A phenylalanine stood out among the small and charged residues of this largely helical site. The target was an HTH luxR-type domain-containing protein from a Dehalococcoidia bacterium, and the binder was an antibody Fv.

Target sequence: MPASRYHELPPRLRPVLVELIKGQTNAEIASSCALTVHTIEKYVSDLLAFFQCRNRTELISRTLRGEFGDLTDFGEVSV

Starting binder: VH: QVQLTESGPGLVAPSQSLSITCTVSGFSLTEYFIHWVRQPPGKGLEWLVVIWLEGYANYNSALKSRLSISKDNSKSQVFLKMNSLQTDDTAMYYCARMQPEAYWGQGTTLTVSS VL: DIELTQSPATLSVTPGDSVSLSCRASQSGDFSVHWYQQKSHESPRLLIKYNRISDSGIPSRFSGSGSGTDFTLSINSVETEDFGMYFCQQDSDKSNTFGGGTKLEIK

Predicted starting complex, target first:
Amino acid sequence: MPASRYHELPPRLRPVLVELIKGQTNAEIASSCALTVHTIEKYVSDLLAFFQCRNRTELISRTLRGEFGDLTDFGEVSV
Amino acid sequence: QVQLTESGPGLVAPSQSLSITCTVSGFSLTEYFIHWVRQPPGKGLEWLVVIWLEGYANYNSALKSRLSISKDNSKSQVFLKMNSLQTDDTAMYYCARMQPEAYWGQGTTLTVSS
Amino acid sequence: DIELTQSPATLSVTPGDSVSLSCRASQSGDFSVHWYQQKSHESPRLLIKYNRISDSGIPSRFSGSGSGTDFTLSINSVETEDFGMYFCQQDSDKSNTFGGGTKLEIK
């Protein structure tokens, strides 16, 4: 059974989630992804909405605990 | 607990300017974006603008020459201004927080009439 | 800009019927589609976000599907409180246009 939550995630948000779980700031993610800071702010907000998390800390914690699927799915994500 | 409330002039003459205020409570404008959306009577929803956390804004391209948005984080207020009003600007005006959870104000009616 | 075309404009049904509402985008791209319900004299209510994710507290009879340019809101076994307007909205980086709406009314 594939990790359905990650398969449903809009592709534009996957690299942002990868950088978030590394503990990067929005400015660092913007630099890494070659996007503006306000675009990253939007995408972080999209991730919170998609995974139904109240804040960044909750999103990171629940992701690392495997609540949305197996973390091995991130081994297949190219940023 | 999360609330958005619009306030505006109600009735305005053509060629005048609109100024409406969205006052929010239960969350901080330093952490959440605010959108404005309008709805002419009996018609659909028309997105107007979003203001980002740092104050940058994206406007509806058809209206951007007449729109401006600003906010005061310390007062929990977002301000929408529209110039050169015409009768087809008559609508209900909503402010909304659309992400991560959706909250809409009750709206404020603007009537543009001579 | 991405334009959204909703069809049909009006859908007349009997309570208990299952229906599908269509939202077609003028082009594909990096955006998701969200679905709102609006009853007379009320603010819009978010039902489905990011094509298929139910918002908190939304009855399970509402579901979303689609990708690319074709998106669908399905209502399984329509209830009397479901009559009203339904709008789709896209969330691209530059704009957040709404579709023209579908009116769901009692037959």

All structures and binding effects here were computational predictions, not experimental measurements. Binder residues are marked HC (heavy chain) or LC (light chain) and numbered sequentially along each chain; unmarked residues belong to the target. Each mutant was built from and compared with the reference, the best design up to that point.

## Mutant 1: HC 100

When HC p.Pro100Gly was introduced in CDR-H3, the predicted verdict for binding was impairment. The proline had rested against target Leu48 and Ala49, whereas glycine only grazed Ala49. Losing the ring probably cost both nonpolar contact and loop rigidity. The starting design remained the reference.

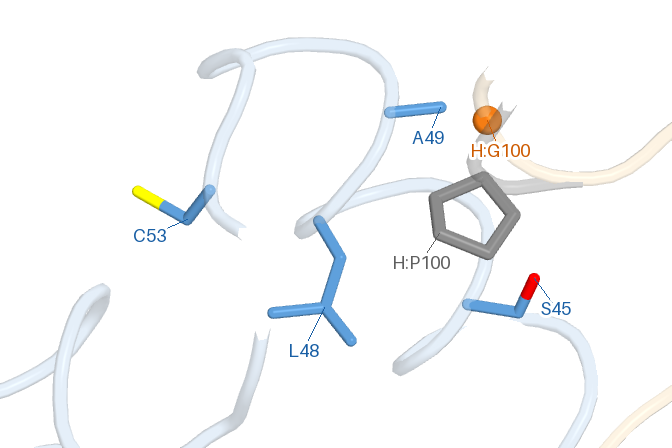
HC p.Pro100Gly with target Ser45, Leu48 and Ala49; close-ups show old side chains in gray, new ones in orange and target residues in blue. In every panel, a dashed line is a polar contact in that particular model; the text counts only contacts that most of the models share.

## Mutant 2: HC 32 and LC 52

HC p.Tyr32Asn with LC p.Arg52Lys was predicted to enhance affinity, and became the reference. In CDR-H1, the tyrosine had only brushed target Arg54, and asparagine made no lasting contact. In CDR-L2, lysine kept arginine's positive charge and its place against Glu8. These contacts did not explain the gain, and neither mutation could be credited alone.

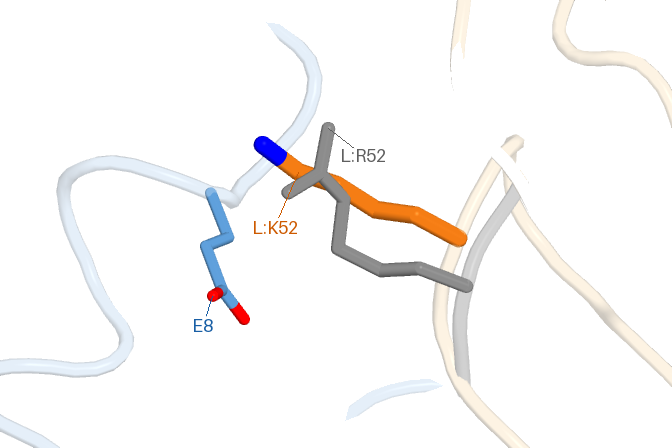
LC p.Arg52Lys with target Glu8.

## Mutant 3: HC 52

The HC p.Trp52Tyr form was predicted to grip the target more tightly, and was carried forward. This CDR-H2 tryptophan had leaned on target Lys42; tyrosine lightly touched His38, Glu41 and Lys42. LC Tyr50 gained a hydrogen bond to the Asp46 backbone, while HC Pro100 lost Ala49. A less bulky side chain may have let the binder settle better.

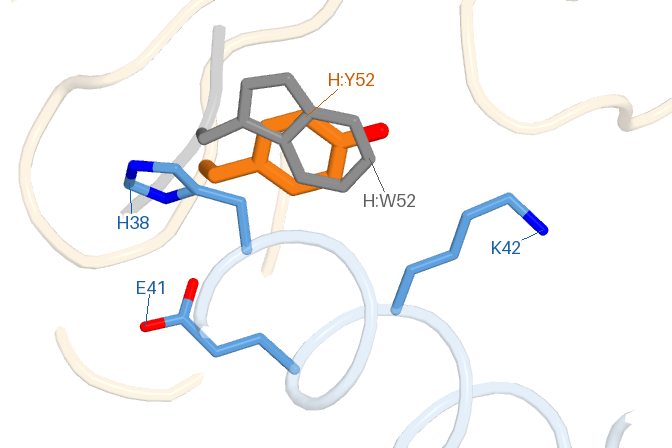
HC p.Trp52Tyr with target His38, Glu41 and Lys42.

## Mutant 4: HC 33

With HC p.Phe33Gly, the computed verdict was severe impairment, so the reference stood. The CDR-H1 ring had covered target Glu41, Lys42 and Ser45, and glycine held none of them. Even charged side chains have nonpolar stems, and the ring probably shielded those from water.

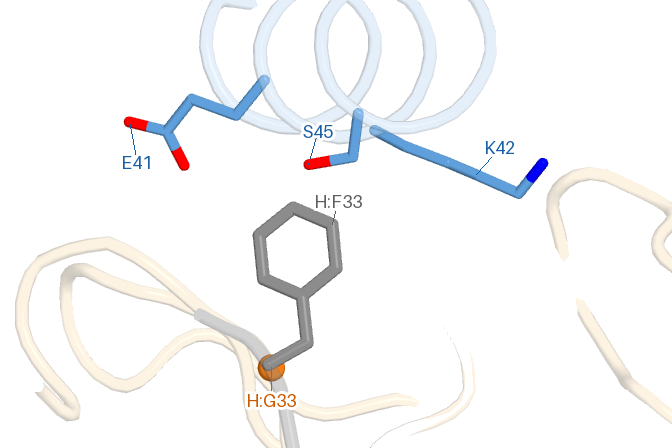
HC p.Phe33Gly with target Glu41, Lys42 and Ser45.

## Mutant 5: HC 53 and HC 99

HC p.Leu53Ala with HC p.Gln99Asn earned a prediction of enhanced affinity and became the reference. Alanine gave up most of leucine's contact with target Glu41, but its CDR-H2 neighbours HC Tyr52 and HC Glu54 closed against that residue. In CDR-H3, glutamine had touched Ser45 and hydrogen-bonded to Asp46. Asparagine kept both, added hydrogen bonds to the Ser45 side chain and backbone, and reached Ala49. The shorter amide seemed to fit well, though this pair could not apportion credit.

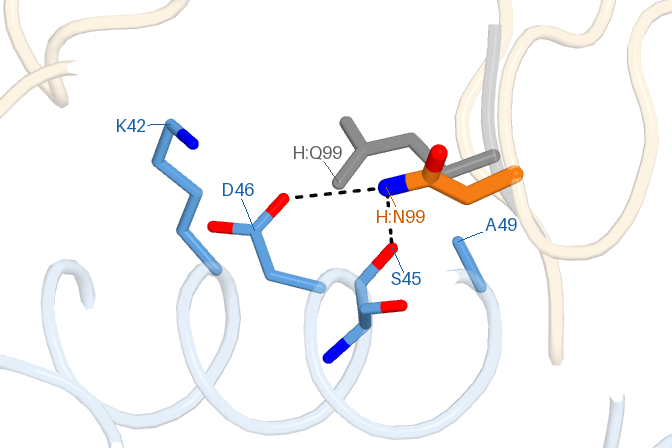
HC p.Gln99Asn with target Ser45, Asp46 and Ala49.

## Mutant 6: LC 50

The LC p.Tyr50Gln form was modelled as gripping far less tightly, and was dropped. The CDR-L2 tyrosine had hydrogen-bonded to the side chain and backbone of target Asp46 while lying across Asp46, Ala49 and Phe50. Glutamine bonded to the Asp46 and Phe50 backbones but nestled only against Phe50. Polar bonds apparently could not replace a broad ring with a hydroxyl tip.

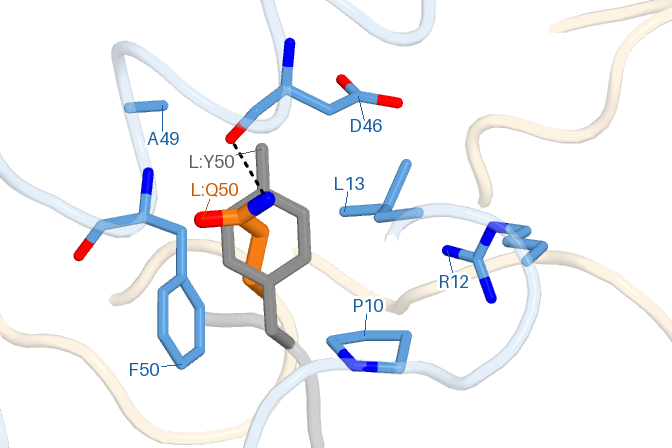
LC p.Tyr50Gln with target Asp46, Ala49 and Phe50.

## Mutant 7: HC 99

Once the reversion HC p.Asn99Gln was introduced, predicted binding was impaired. Glutamine still bonded to target Asp46 but lost the Ser45 hydrogen bonds and the Ala49 contact. This isolated change supported asparagine, which was retained: an extra methylene probably put the amide out of register.

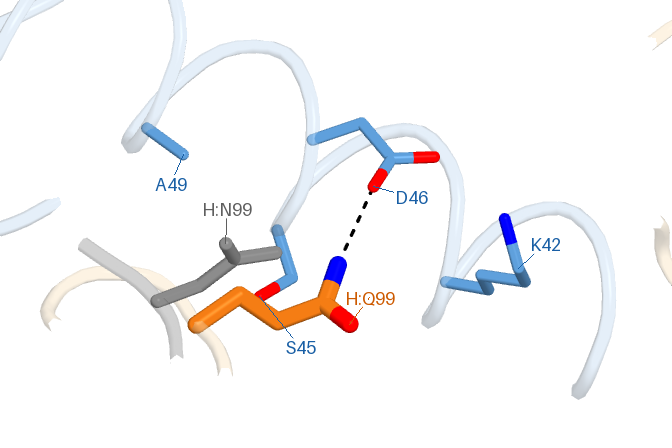
HC p.Asn99Gln with target Ser45, Asp46 and Ala49.

## Mutant 8: LC 30 and LC 31

LC p.Asp30Val with LC p.Phe31Val was computed to be strongly affinity-reducing, leaving the reference unchanged. In CDR-L1, the aspartate had lain against target Arg12, and the phenylalanine's backbone had hydrogen-bonded to it. LC Val30 made no stable contact, and LC Val31 met Pro10 instead. Releasing Arg12 was a plausible cause, but neither valine was tested alone.

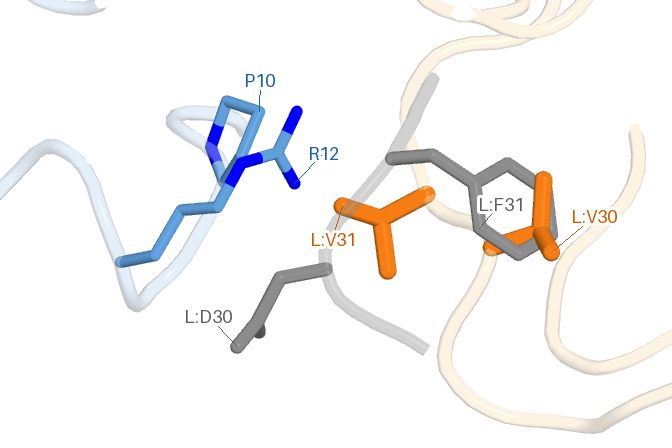
LC p.Asp30Val and LC p.Phe31Val with target Pro10 and Arg12, the old binder overlaid on the new pose.

## Mutant 9: HC 56 and LC 92

The form carrying HC p.Tyr56Gly and LC p.Ser92Ala had a much weaker predicted grip, and was set aside. The CDR-H2 tyrosine had lain against target His38, which glycine scarcely reached. In CDR-L3, serine and alanine alike only skimmed Lys42. The missing ring was the likelier cause, and new salt bridges to Arg12 and Glu8 did not compensate.

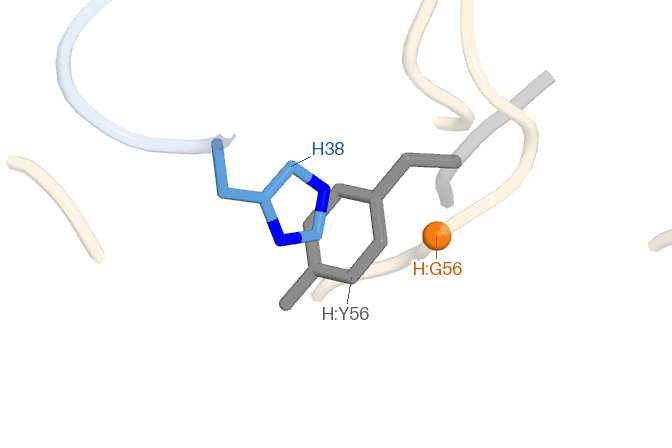
HC p.Tyr56Gly with target His38.

## Mutant 10: HC 56

For HC p.Tyr56Met, the predicted verdict was impairment, and tyrosine stayed. Methionine still met target His38, but HC Tyr52 lost its Glu41 contact and LC Phe31 its Arg12 bond. A flat ring may suit the histidine better than a flexible chain does.

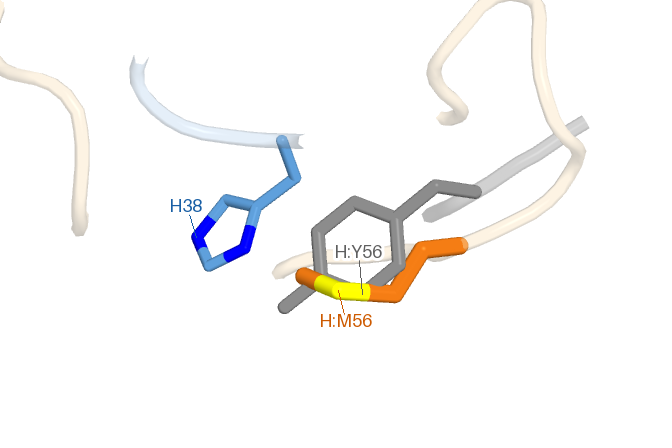
HC p.Tyr56Met with target His38.

## Mutant 11: LC 31 and LC 50

LC p.Phe31Trp with LC p.Tyr50Pro was predicted to reduce affinity sharply, and was not kept. Tryptophan only grazed target Arg12, losing the backbone bond. Proline surrendered all of tyrosine's contacts with Asp46, Ala49 and Phe50. This agreed with the earlier glutamine result, although either mutation could have contributed.

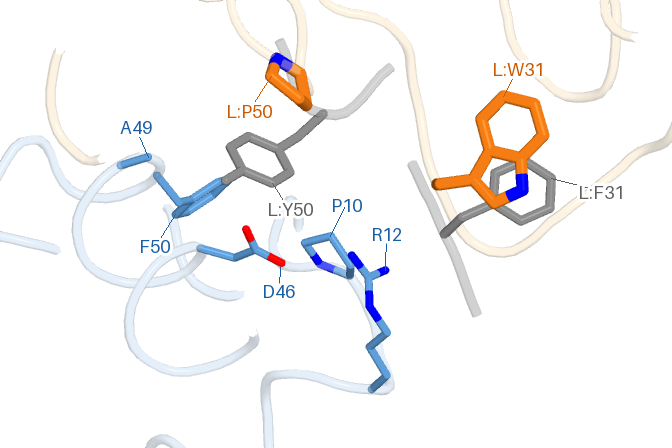
LC p.Phe31Trp and LC p.Tyr50Pro with target Arg12, Asp46, Ala49 and Phe50.

## Mutant 12: LC 50 and LC 91

The LC p.Tyr50Pro and LC p.Asp91Thr form was expected to grip far less tightly, so the reference held. Gone were tyrosine's hold around target Asp46 and the CDR-L3 aspartate's salt bridge to Lys42. The binder adopted another pose, with proline near Ala27 and Ser31 and threonine against Ala34. Removing both anchors together may have dislodged it.

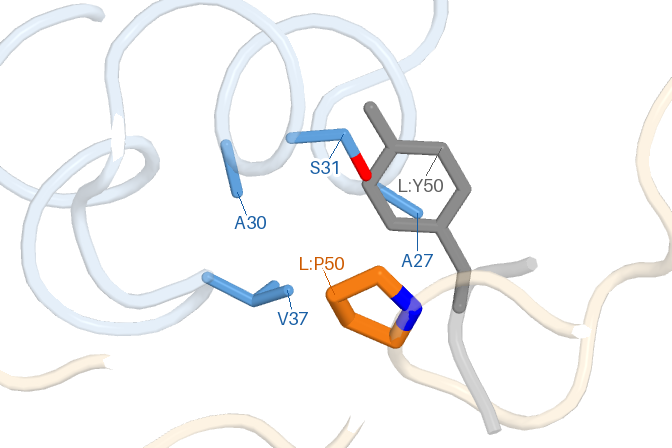
LC p.Tyr50Pro with target Ala27 and Ser31, the old binder overlaid on the new pose.

## Mutant 13: HC 52

When HC p.Tyr52Met was introduced, predicted binding was essentially unchanged, and the reference was kept. Tyrosine had by now settled against target His38, Glu41 and Lys42. Methionine held only Glu41, and LC Asp91 lost its Lys42 salt bridge. The contacts did not explain this tolerance, but a ring seemed optional here.

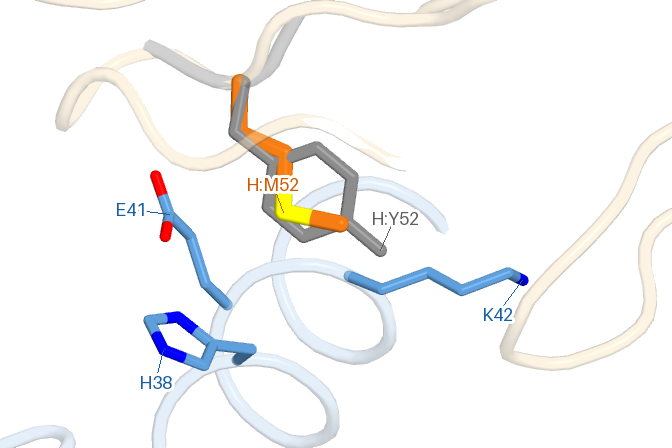
HC p.Tyr52Met with target His38, Glu41 and Lys42.

## Mutant 14: LC 32 and LC 52

LC p.Ser32Ile with LC p.Lys52Tyr was modelled as affinity-reducing, and was discarded. Isoleucine traded serine's hydrogen bond to target Arg12 for nonpolar contact with Pro10 and Arg12. Tyrosine still touched Glu8, but without lysine's complementary charge. Either loss could have mattered, despite new bonds between LC Asp30 and Arg12.

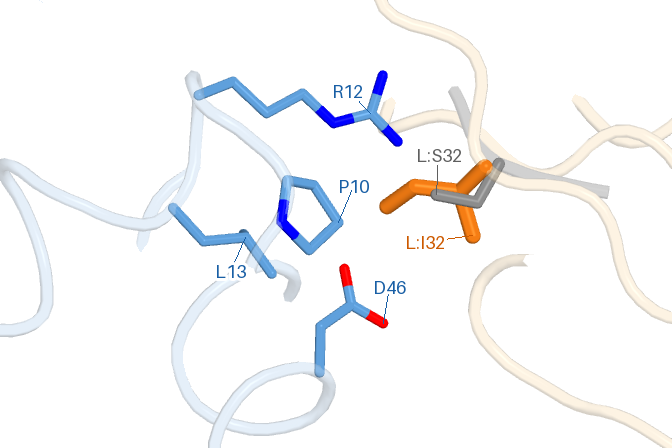
LC p.Ser32Ile with target Pro10 and Arg12.

## Mutant 15: HC 54 and LC 49

The form with HC p.Glu54His and LC p.Lys49Phe had a far looser computed grip, and was not adopted. Histidine removed a like-charge pairing with target Glu41, gained a hydrogen bond to it and reached His38. At the LC framework position, phenylalanine met Phe50 and Gln52 but lost lysine's bond to the Ala49 backbone. Since histidine's contacts looked favorable, suspicion fell on the phenylalanine, without proof.

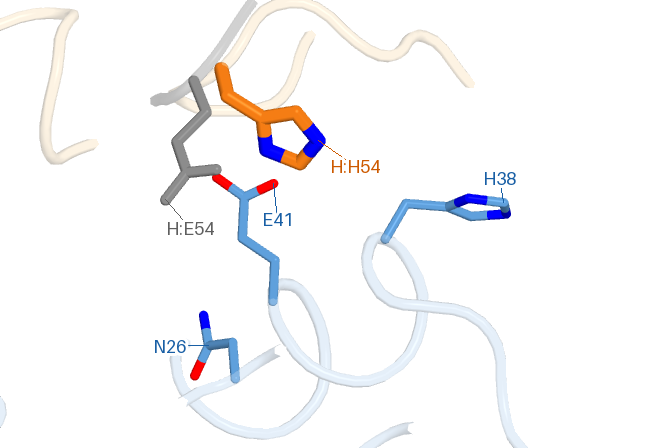
HC p.Glu54His with target His38 and Glu41.

## Mutant 16: HC 52 and HC 99

With both HC p.Tyr52Trp and HC p.Asn99Gln, the predicted verdict was severe impairment, and the reference stood. Glutamine again lost the hydrogen bonds to target Ser45. Tryptophan contacted His38, Glu41 and Lys42 just as tyrosine had, yet the drop exceeded that for glutamine alone. This suggested a cost of bulk that the contacts did not reveal.

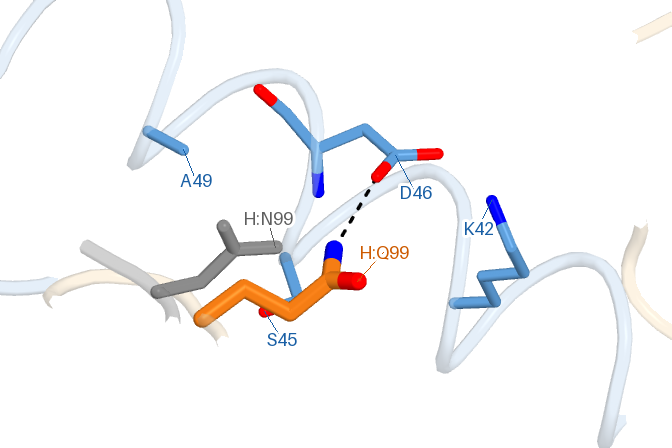
HC p.Asn99Gln with target Ser45, Asp46 and Ala49.

## Mutant 17: LC 30 and LC 32

LC p.Asp30His with LC p.Ser32Pro was predicted to be strongly affinity-reducing, and was dropped. Histidine bonded to target Arg12 through its backbone but lacked aspartate's negative charge. Proline lost serine's bond to Arg12, and the neighbouring LC Phe31 bond also vanished. Proline may have distorted the loop, though its effect was not isolated.

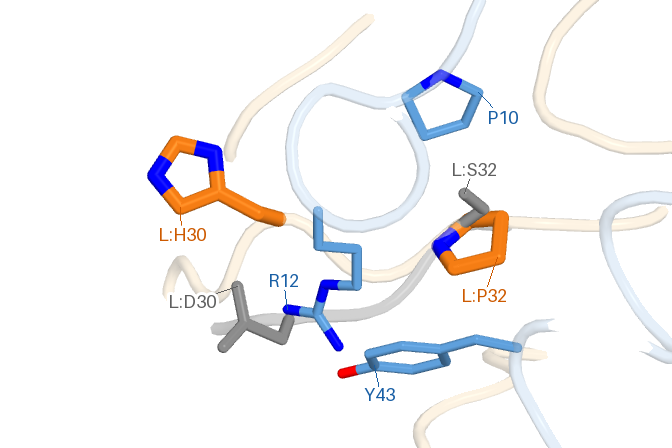
LC p.Asp30His and LC p.Ser32Pro with target Pro10, Arg12 and Tyr43.

## What the target wants

The best design was mutant 5, with predicted binding far better than the start and a confidently modelled interface. It carried HC p.Tyr32Asn, HC p.Trp52Tyr, HC p.Leu53Ala, HC p.Gln99Asn and LC p.Arg52Lys.

Final binder: VH: QVQLTESGPGLVAPSQSLSITCTVSGFSLTENFIHWVRQPPGKGLEWLVVIYAEGYANYNSALKSRLSISKDNSKSQVFLKMNSLQTDDTAMYYCARMNPEAYWGQGTTLTVSS VL: DIELTQSPATLSVTPGDSVSLSCRASQSGDFSVHWYQQKSHESPRLLIKYNKISDSGIPSRFSGSGSGTDFTLSINSVETEDFGMYFCQQDSDKSNTFGGGTKLEIK

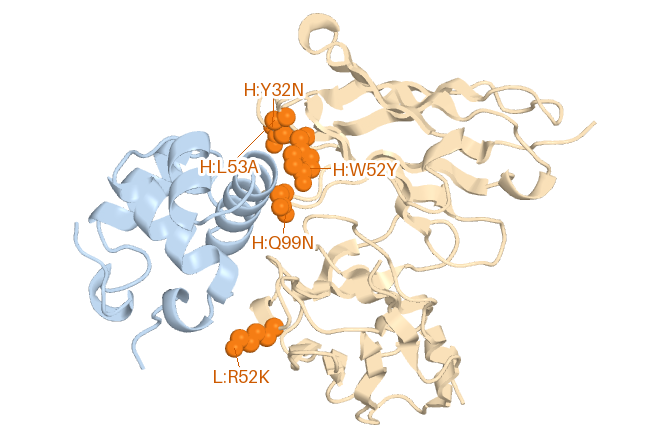
The final complex, with the target pale blue, the binder pale orange and side chains that differ from the start as orange spheres.

The predictions favored aromatic cover along the target's helical face from His38 to Phe50: HC Tyr56 against His38, HC Phe33 over Glu41, Lys42 and Ser45, and LC Tyr50 across Asp46, Ala49 and Phe50. They also favored a short amide at HC 99 for Ser45 and Asp46, proline at HC 100 beside Leu48, and tyrosine or methionine at HC 52.

Less certainly, because the evidence came from paired mutations, they favored polar partners around that core: LC Asp30, LC Ser32 and the LC Phe31 backbone for Arg12, LC Asp91 for Lys42, LC Lys49 for the Ala49 backbone, and a positive charge at LC 52 near Glu8. The changes to avoid, on these predictions, were stripping the rings at HC 33, HC 56, HC 100 or LC 50, enlarging HC 52 to tryptophan, lengthening HC 99, and trading the polar contacts with Arg12 for nonpolar ones.